Designing a nanobody against ribosomal protein uL22

The nanobody covers a largely helical surface, with adjoining loops, on large ribosomal subunit protein uL22 from the Microgenomates group. Nonpolar side chains lie there among charged and polar ones.

Target sequence: MLIKAEQKFIRMSSTKLRFVANSIRKMDPERAIAYLEYLPKRAAMPLVKTIKQALANARNNLKLTDNLVIRELSVGEGPRYKRGMAASKGQYHPIVKKTAHIRVILETVEQKKGGKRWDKKLTQSVSEQA

Starting nanobody: QVQLVESGGGLVQAGGSLRLSCAASGNIPDFYRMGWYRQTPGSQRELVATIAMMRLLPAGNTNYVDSVKGRFTISGDNAKNTVYLQMSSLKPEDTAVYYCNLGPLPPYYDGGYNYWGQGTQVTVSS

Predicted starting complex, target first:
Amino acid sequence: MLIKAEQKFIRMSSTKLRFVANSIRKMDPERAIAYLEYLPKRAAMPLVKTIKQALANARNNLKLTDNLVIRELSVGEGPRYKRGMAASKGQYHPIVKKTAHIRVILETVEQKKGGKRWDKKLTQSVSEQA
Amino acid sequence: QVQLVESGGGLVQAGGSLRLSCAASGNIPDFYRMGWYRQTPGSQRELVATIAMMRLLPAGNTNYVDSVKGRFTISGDNAKNTVYLQMSSLKPEDTAVYYCNLGPLPPYYDGGYNYWGQGTQVTVSS
Repeated sequence: MLIKAEQKFIRMSSTKLRFVANSIRKMDPERAIAYLEYLPKRAAMPLVKTIKQALANARNNLKLTDNLVIRELSVGEGPRYKRGMAASKGQYHPIVKKTAHIRVILETVEQKKGGKRWDKKLTQSVSEQA
Repeated sequence: QVQLVESGGGLVQAGGSLRLSCAASGNIPDFYRMGWYRQTPGSQRELVATIAMMRLLPAGNTNYVDSVKGRFTISGDNAKNTVYLQMSSLKPEDTAVYYCNLGPLPPYYDGGYNYWGQGTQVTVSS
């Protein structure tokens, strides 16, 4: 099953958003949010918002209990807005405001076999303490 | 700085059910993992189930050891920082001390903390 969330017309360049999106595309959605909220970059927050919306759609609205993976995390270029103040007598200073779109598609997956690598690392740490 | 209080263990006949609970209190992070591990005498502590916990979101992805899939269900109540392990179709080999755990979400971590409960005995008789 696929779950979609989008944020459109984000006032940020698609290049900045895509750079951050590439770092988390292979993570579980929850890990991605935790990583992005720790990251000191403005471009992280629109991605967090979109992933949280997709999780809320799946868990709250659709009542899904299956595990979710990121099937798609894409950043598209949106419209550009030319902003400038015309000054008298031919002075025009254009400012181009770039926008972007984010699409998140989550996919349900069957229960995973065994523990993940990070779960096994945690288990070993406890055993050494005991 | 984090305390874990487990409950729900006991003696049950094979095929029966138990529900374990673990409530976390204290200085709890916004994003963390909770889960259950189990141990029999002479063996290493074995992962049973984990769940991603997040403040302001529903509880996240779960993982299970193969031997309990379809029989055990982990769930979380993020408002209470509490996780539950619903154990059904219990078998004698499920007999163990069950430990609640709270730790960070990999692949990053926010200090490497790792908290354990005292354990609760689950005994499944024939």

Residues are numbered sequentially along each chain and belong to the nanobody unless marked as the target's. All structures and outcomes come from computational prediction, and none has been checked by experiment. Each trial alters the template, meaning the best design so far.

1. What does P29S/A52G/M54I, in the CDR1 and CDR2 loops, do? Result: Predicted binding is weaker, and the starting design remains the template. A52 and M54 rest against target E30, while P29 has no steady partner. The variant cannot be placed reliably, so disturbed packing around that glutamate is only a possible cause.

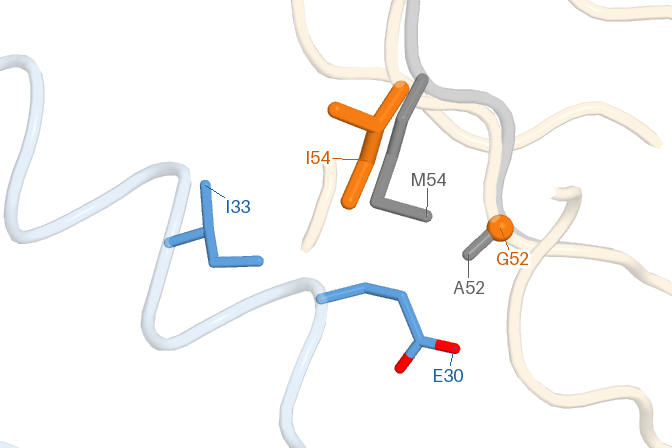
M54I and A52G near target E30 and I33, with old side chains gray, new ones orange and target residues blue. Only one of the repeated predictions is pictured each time, with dashes for its possible hydrogen bonds; the text goes by what most predictions agree on, which may be fewer bonds.

2. How does F31L in CDR1 fare? Result: Predicted affinity rises, and this variant becomes the template. Leucine keeps the phenylalanine's contacts with target I33 and A34 but gives up target E37. Elsewhere, L57 gains target L55 and A56, and L47 leaves target D119. A smaller nonpolar side chain may let the neighboring loop settle more closely.

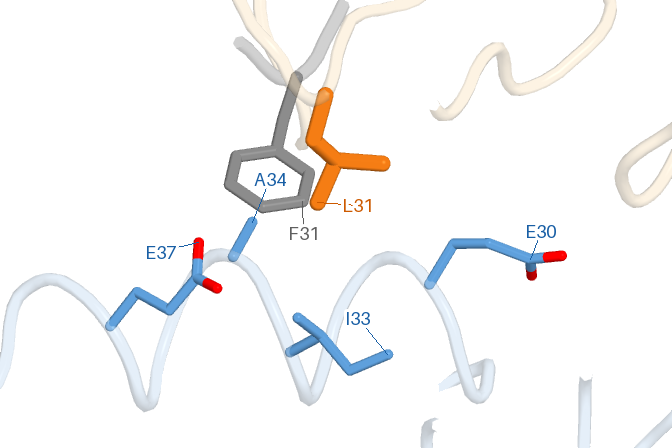
F31L beside target E30, I33, A34 and E37.

3. What follows from A52T/L57F/P106L, spanning CDR2 and CDR3? Result: The variant is far less likely to bind, by the model, and is set aside. In the template, A52 meets target E30, L57 meets target L55 and A56, and P106 meets target R31. No dependable structure shows which replacement is responsible.

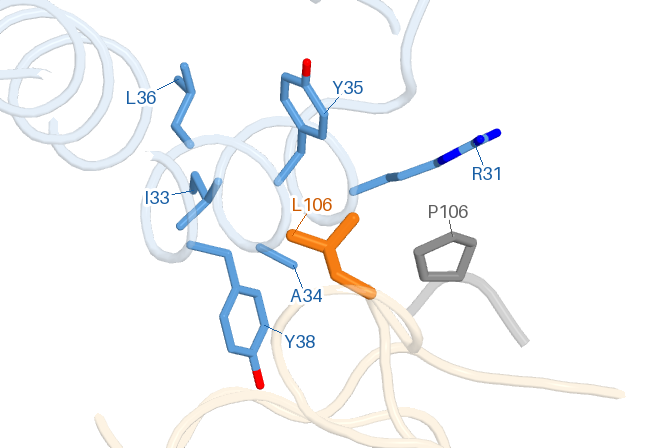
P106L with target R31, A34, Y35 and Y38.

4. What about L57F/P106L/Y113D? Result: The combination is expected to enhance affinity and is carried forward. F57 reaches target K52 as well as L55 and A56, and L106 extends from target R31 to A34 and Y35. Larger nonpolar side chains plausibly cover these helices better. Position 113 has no steady contact before or after, but the contrast with trial 3 could reflect either adding Y113D or omitting A52T.

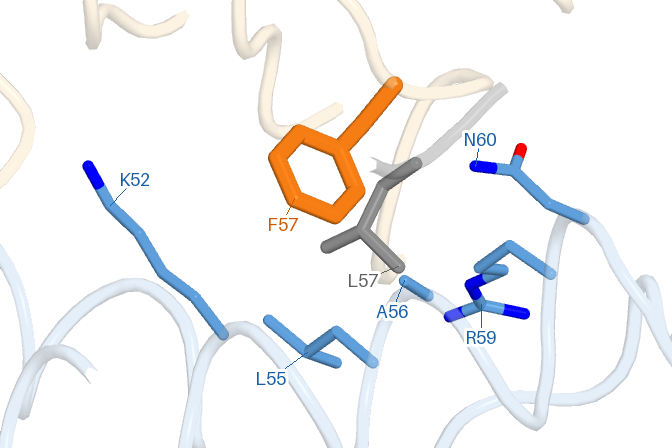
L57F among target K52, L55, A56, R59 and N60.

5. How does the template respond to A52T/P107G/G112P? Result: Predicted affinity falls sharply, so the template stands. Beforehand, A52 touches target E30 and P107 touches target W118, while G112 has no lasting contact. The variant's position is too uncertain to explain the loss.

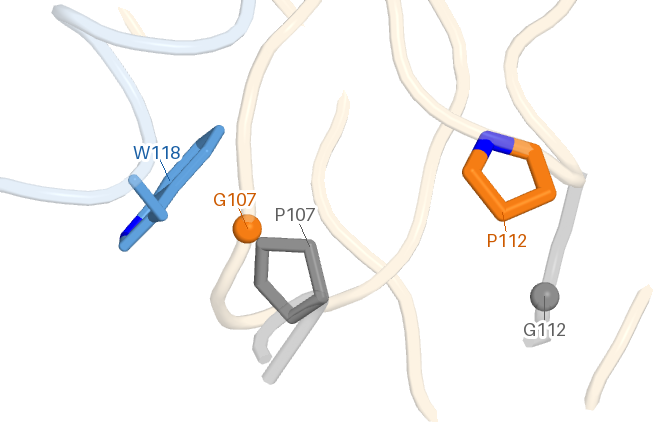
P107G and G112P shown with target W118.

6. What does P107G in CDR3 do alone? Result: Predicted binding is much weaker, and proline stays. Glycine loses the contact with target W118, and the nanobody shifts. T50 now meets that tryptophan, but F57 leaves target L55 and Y108 leaves target K121. In this template, the proline ring may supply both packing and loop stiffness.

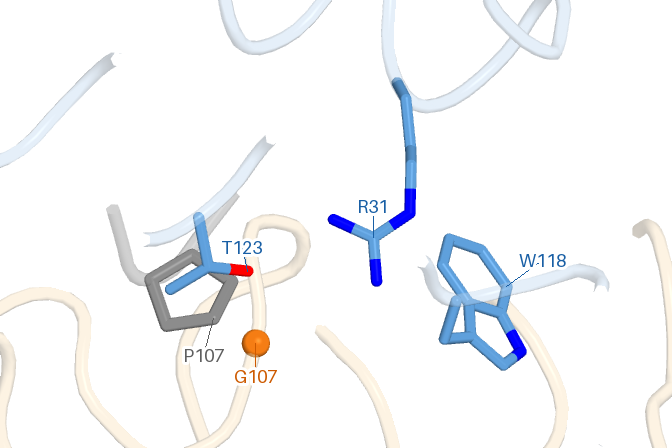
P107G with target R31, W118 and T123.

7. Where does L31I/A59N/Y108S, touching every CDR, lead? Result: It is expected to reduce affinity greatly and is not kept. In the template, L31 sits on target I33 and A34, and A59 grazes target R59. Y108 lies against target W118 and K121 and hydrogen-bonds to the backbone of target R117. The variant yields no trustworthy arrangement, leaving the cause open.

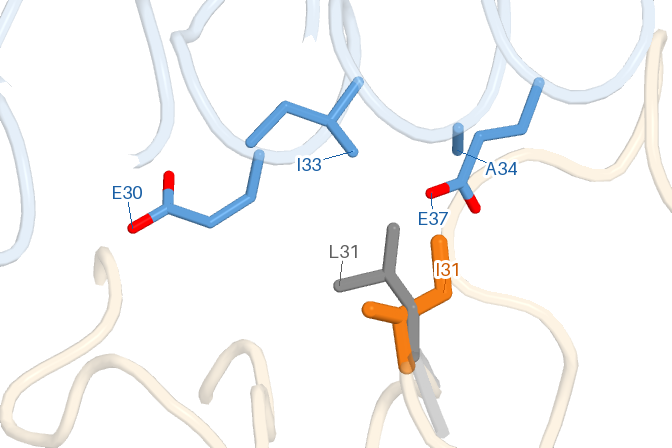
L31I near target E30, I33, A34 and E37.

8. What happens with A52T/L56N/Y108S? Result: Predicted binding is stronger, and all three replacements enter the template. T52 still meets target E30, and N56, like the leucine before it, only brushes target N60. S108 drops the tyrosine's contacts, and P107 loses target W118, while L105 gains target R31 and Y37 gains target V126. These exchanges do not clearly explain the gain.

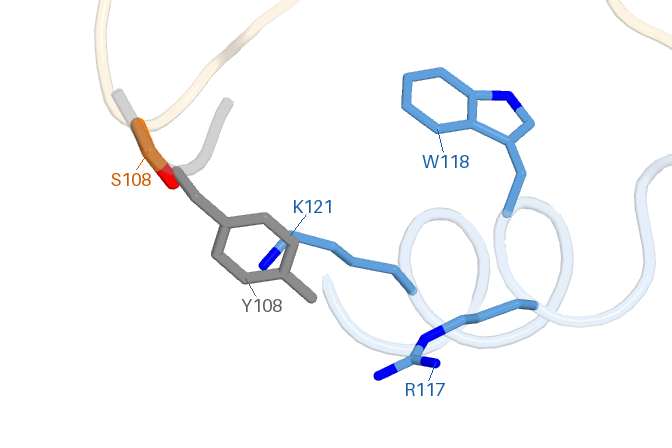
Y108S with target R117, W118 and K121.

9. How does P107G/Y109I/G112P, all in CDR3, turn out? Result: The variant is more likely to bind, by the model, and becomes the template. Y109 lies on target Y35 and Y38, whereas none of the new residues holds a steady contact. As the nanobody shifts, N56 gains a backbone hydrogen bond to target N60, and F57 trades target K52 for R59. Glycine may be tolerable now because P107 has already lost its partner.

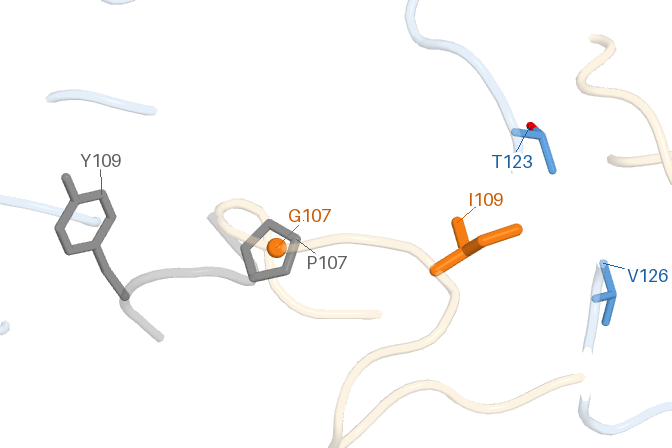
Y109I and P107G shown with target T123 and V126.

10. What is the effect of T52H/L106Y/D110N? Result: Predicted affinity falls steeply, leaving the template unchanged. Histidine preserves the hydrogen bond that T52 now makes to target E30, and position 110 remains without a steady partner. Y106 keeps target A34 and Y35 but loses target R31, and the contacts that N56 and F57 gain in trial 9 disappear. The bulkier rings may be displacing the nanobody.

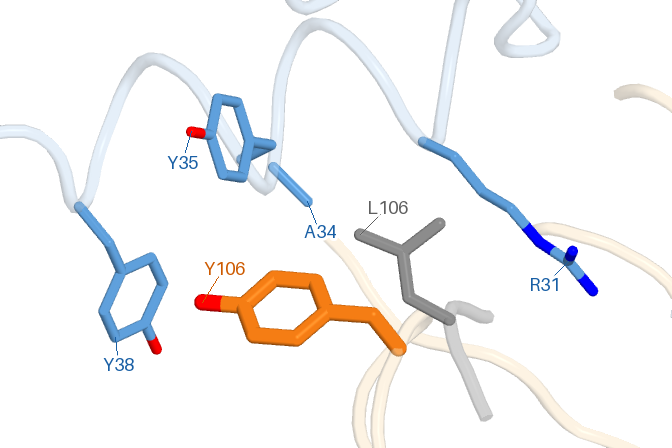
L106Y beside target R31, A34, Y35 and Y38.

11. What if T52A alone restores the original CDR2 alanine? Result: This is expected to reduce affinity, so threonine stays. Alanine still touches target E30 but has no hydroxyl to bond with it. The nanobody moves, separating N56 from its bond with target N60, F57 from target R59, and L105 from its packing against target R31. Threonine's hydrogen bond probably helps position this template.

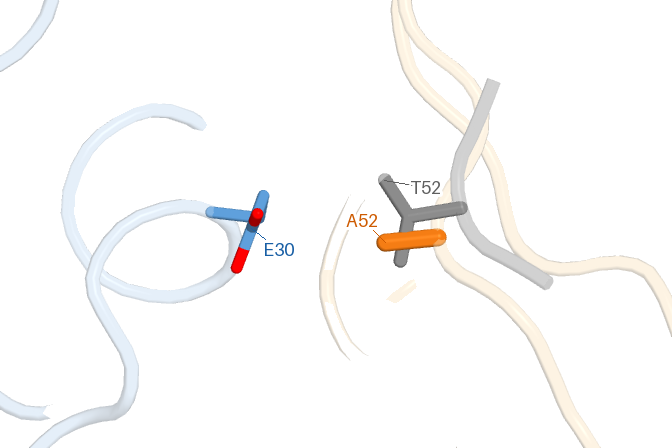
T52A next to target E30.

12. And T52A/F57L/L106P? Result: Modelled binding is far weaker, and the template is retained. The hydrogen bond from position 52 goes again. L57 touches target K52 and A56, abandoning target L55 and R59. P106 makes a backbone hydrogen bond to target R31 and meets target W118, but leaves target A34 and Y35. Reduced helix coverage may add to the cost of T52A.

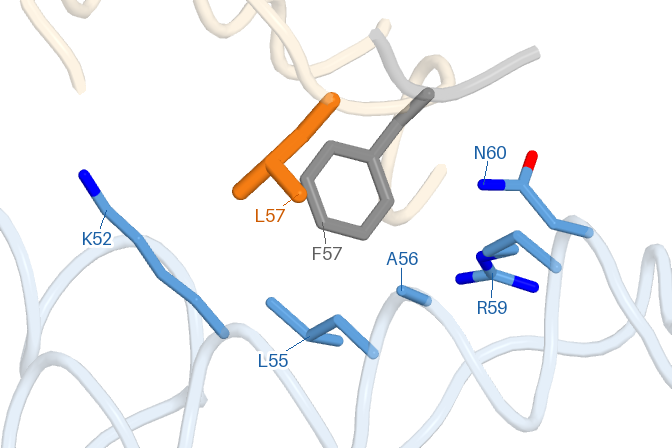
F57L among target K52, L55, A56, R59 and N60.

13. What comes of L31H/T52D/L105G? Result: By the model, binding is much less likely, and the variant is dropped. It has no reliable placement, so chemistry offers only suggestions. Histidine brings polarity to target I33 and A34, aspartate may repel target E30, and glycine removes a side chain that rests on target E30, R31 and A34.

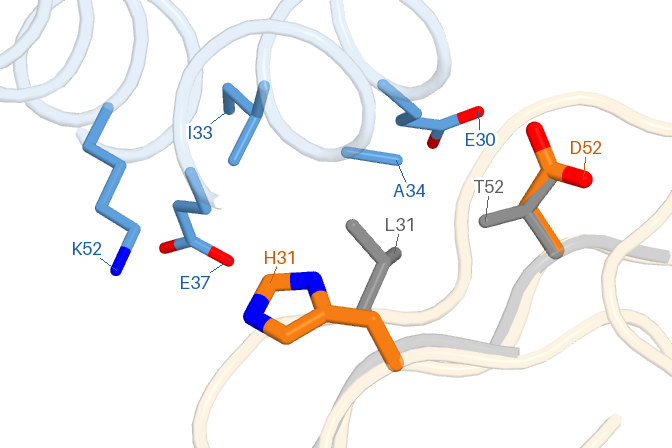
L31H and T52D with target E30, I33, A34 and K52.

14. How does T52G/L106P/I109D compare? Result: A large fall in predicted affinity leaves the template in place. The replacements remove the hydroxyl that bonds to target E30 and the leucine covering target R31, A34 and Y35; I109 has no steady contact to lose. The new contacts cannot be established with confidence.

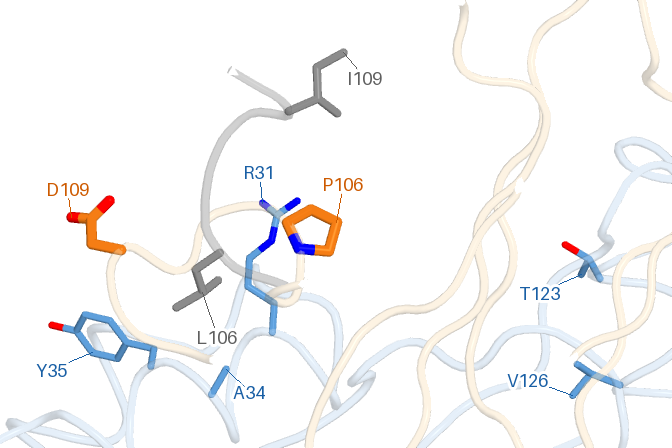
L106P and I109D with target R31, A34, Y35, T123 and V126.

15. What does P29S/T52A/L106P change? Result: Predicted binding is much weaker, and the template holds. Position 29 has no steady contact either way, A52 loses the hydrogen bond to target E30, and P106 leaves target R31, A34 and Y35 for W118. The loss exceeds that of T52A alone, which points toward L106P, although P29S may contribute.

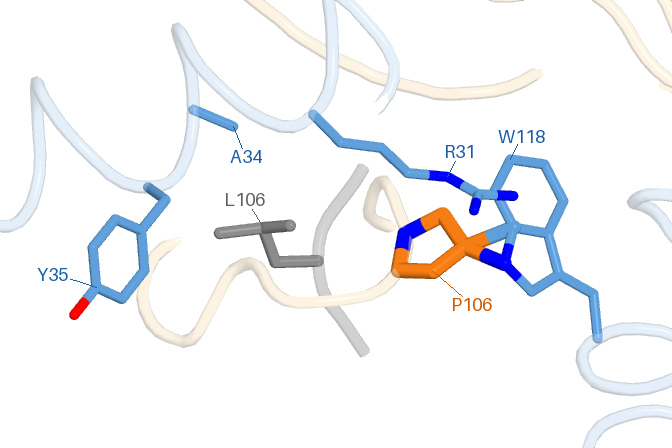
L106P near target R31, A34, Y35 and W118.

The best design overall comes from trial 9 and carries F31L/A52T/L56N/L57F/P106L/P107G/Y108S/Y109I/G112P/Y113D. Its predicted binding is far stronger than the starting design's, and its interface is modelled with confidence.

Final nanobody: QVQLVESGGGLVQAGGSLRLSCAASGNIPDLYRMGWYRQTPGSQRELVATITMMRNFPAGNTNYVDSVKGRFTISGDNAKNTVYLQMSSLKPEDTAVYYCNLGPLLGSIDGPDNYWGQGTQVTVSS

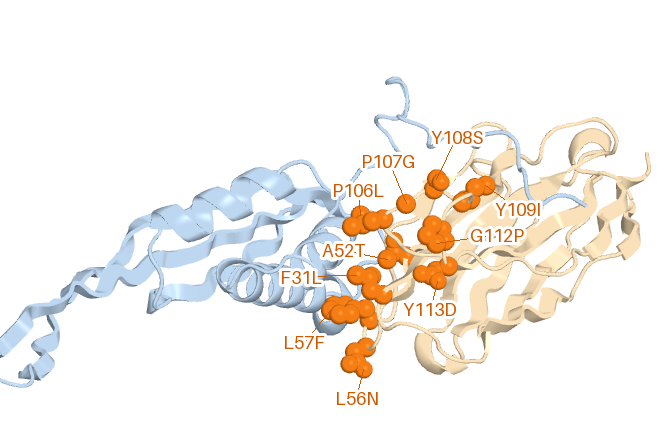
The final complex, with the target pale blue, the nanobody pale orange and side chains that differ from the start as orange spheres.

For this target, the predictions favor nonpolar side chains on the helices: L31 against target I33 and A34, F57 against target L55, A56 and R59, and L105 and L106 around target R31 and A34. They also favor a small hydrogen-bonding residue, threonine, at position 52 facing target E30. Single replacements support the choices at 31 and 52, while the others rest on combined changes. Polar links complete the interface, from N56 to target N60 and from the unvaried framework residues N61 and T62 to target E30, R59, N67 and L68.

The predictions disfavor returning to alanine at 52 in the final design, as well as combinations that put glycine, aspartate or histidine there, strip the side chain from L105, or exchange L106 for proline or tyrosine. Context matters too: P107G is costly alone in one template, yet belongs to a favored combination in another.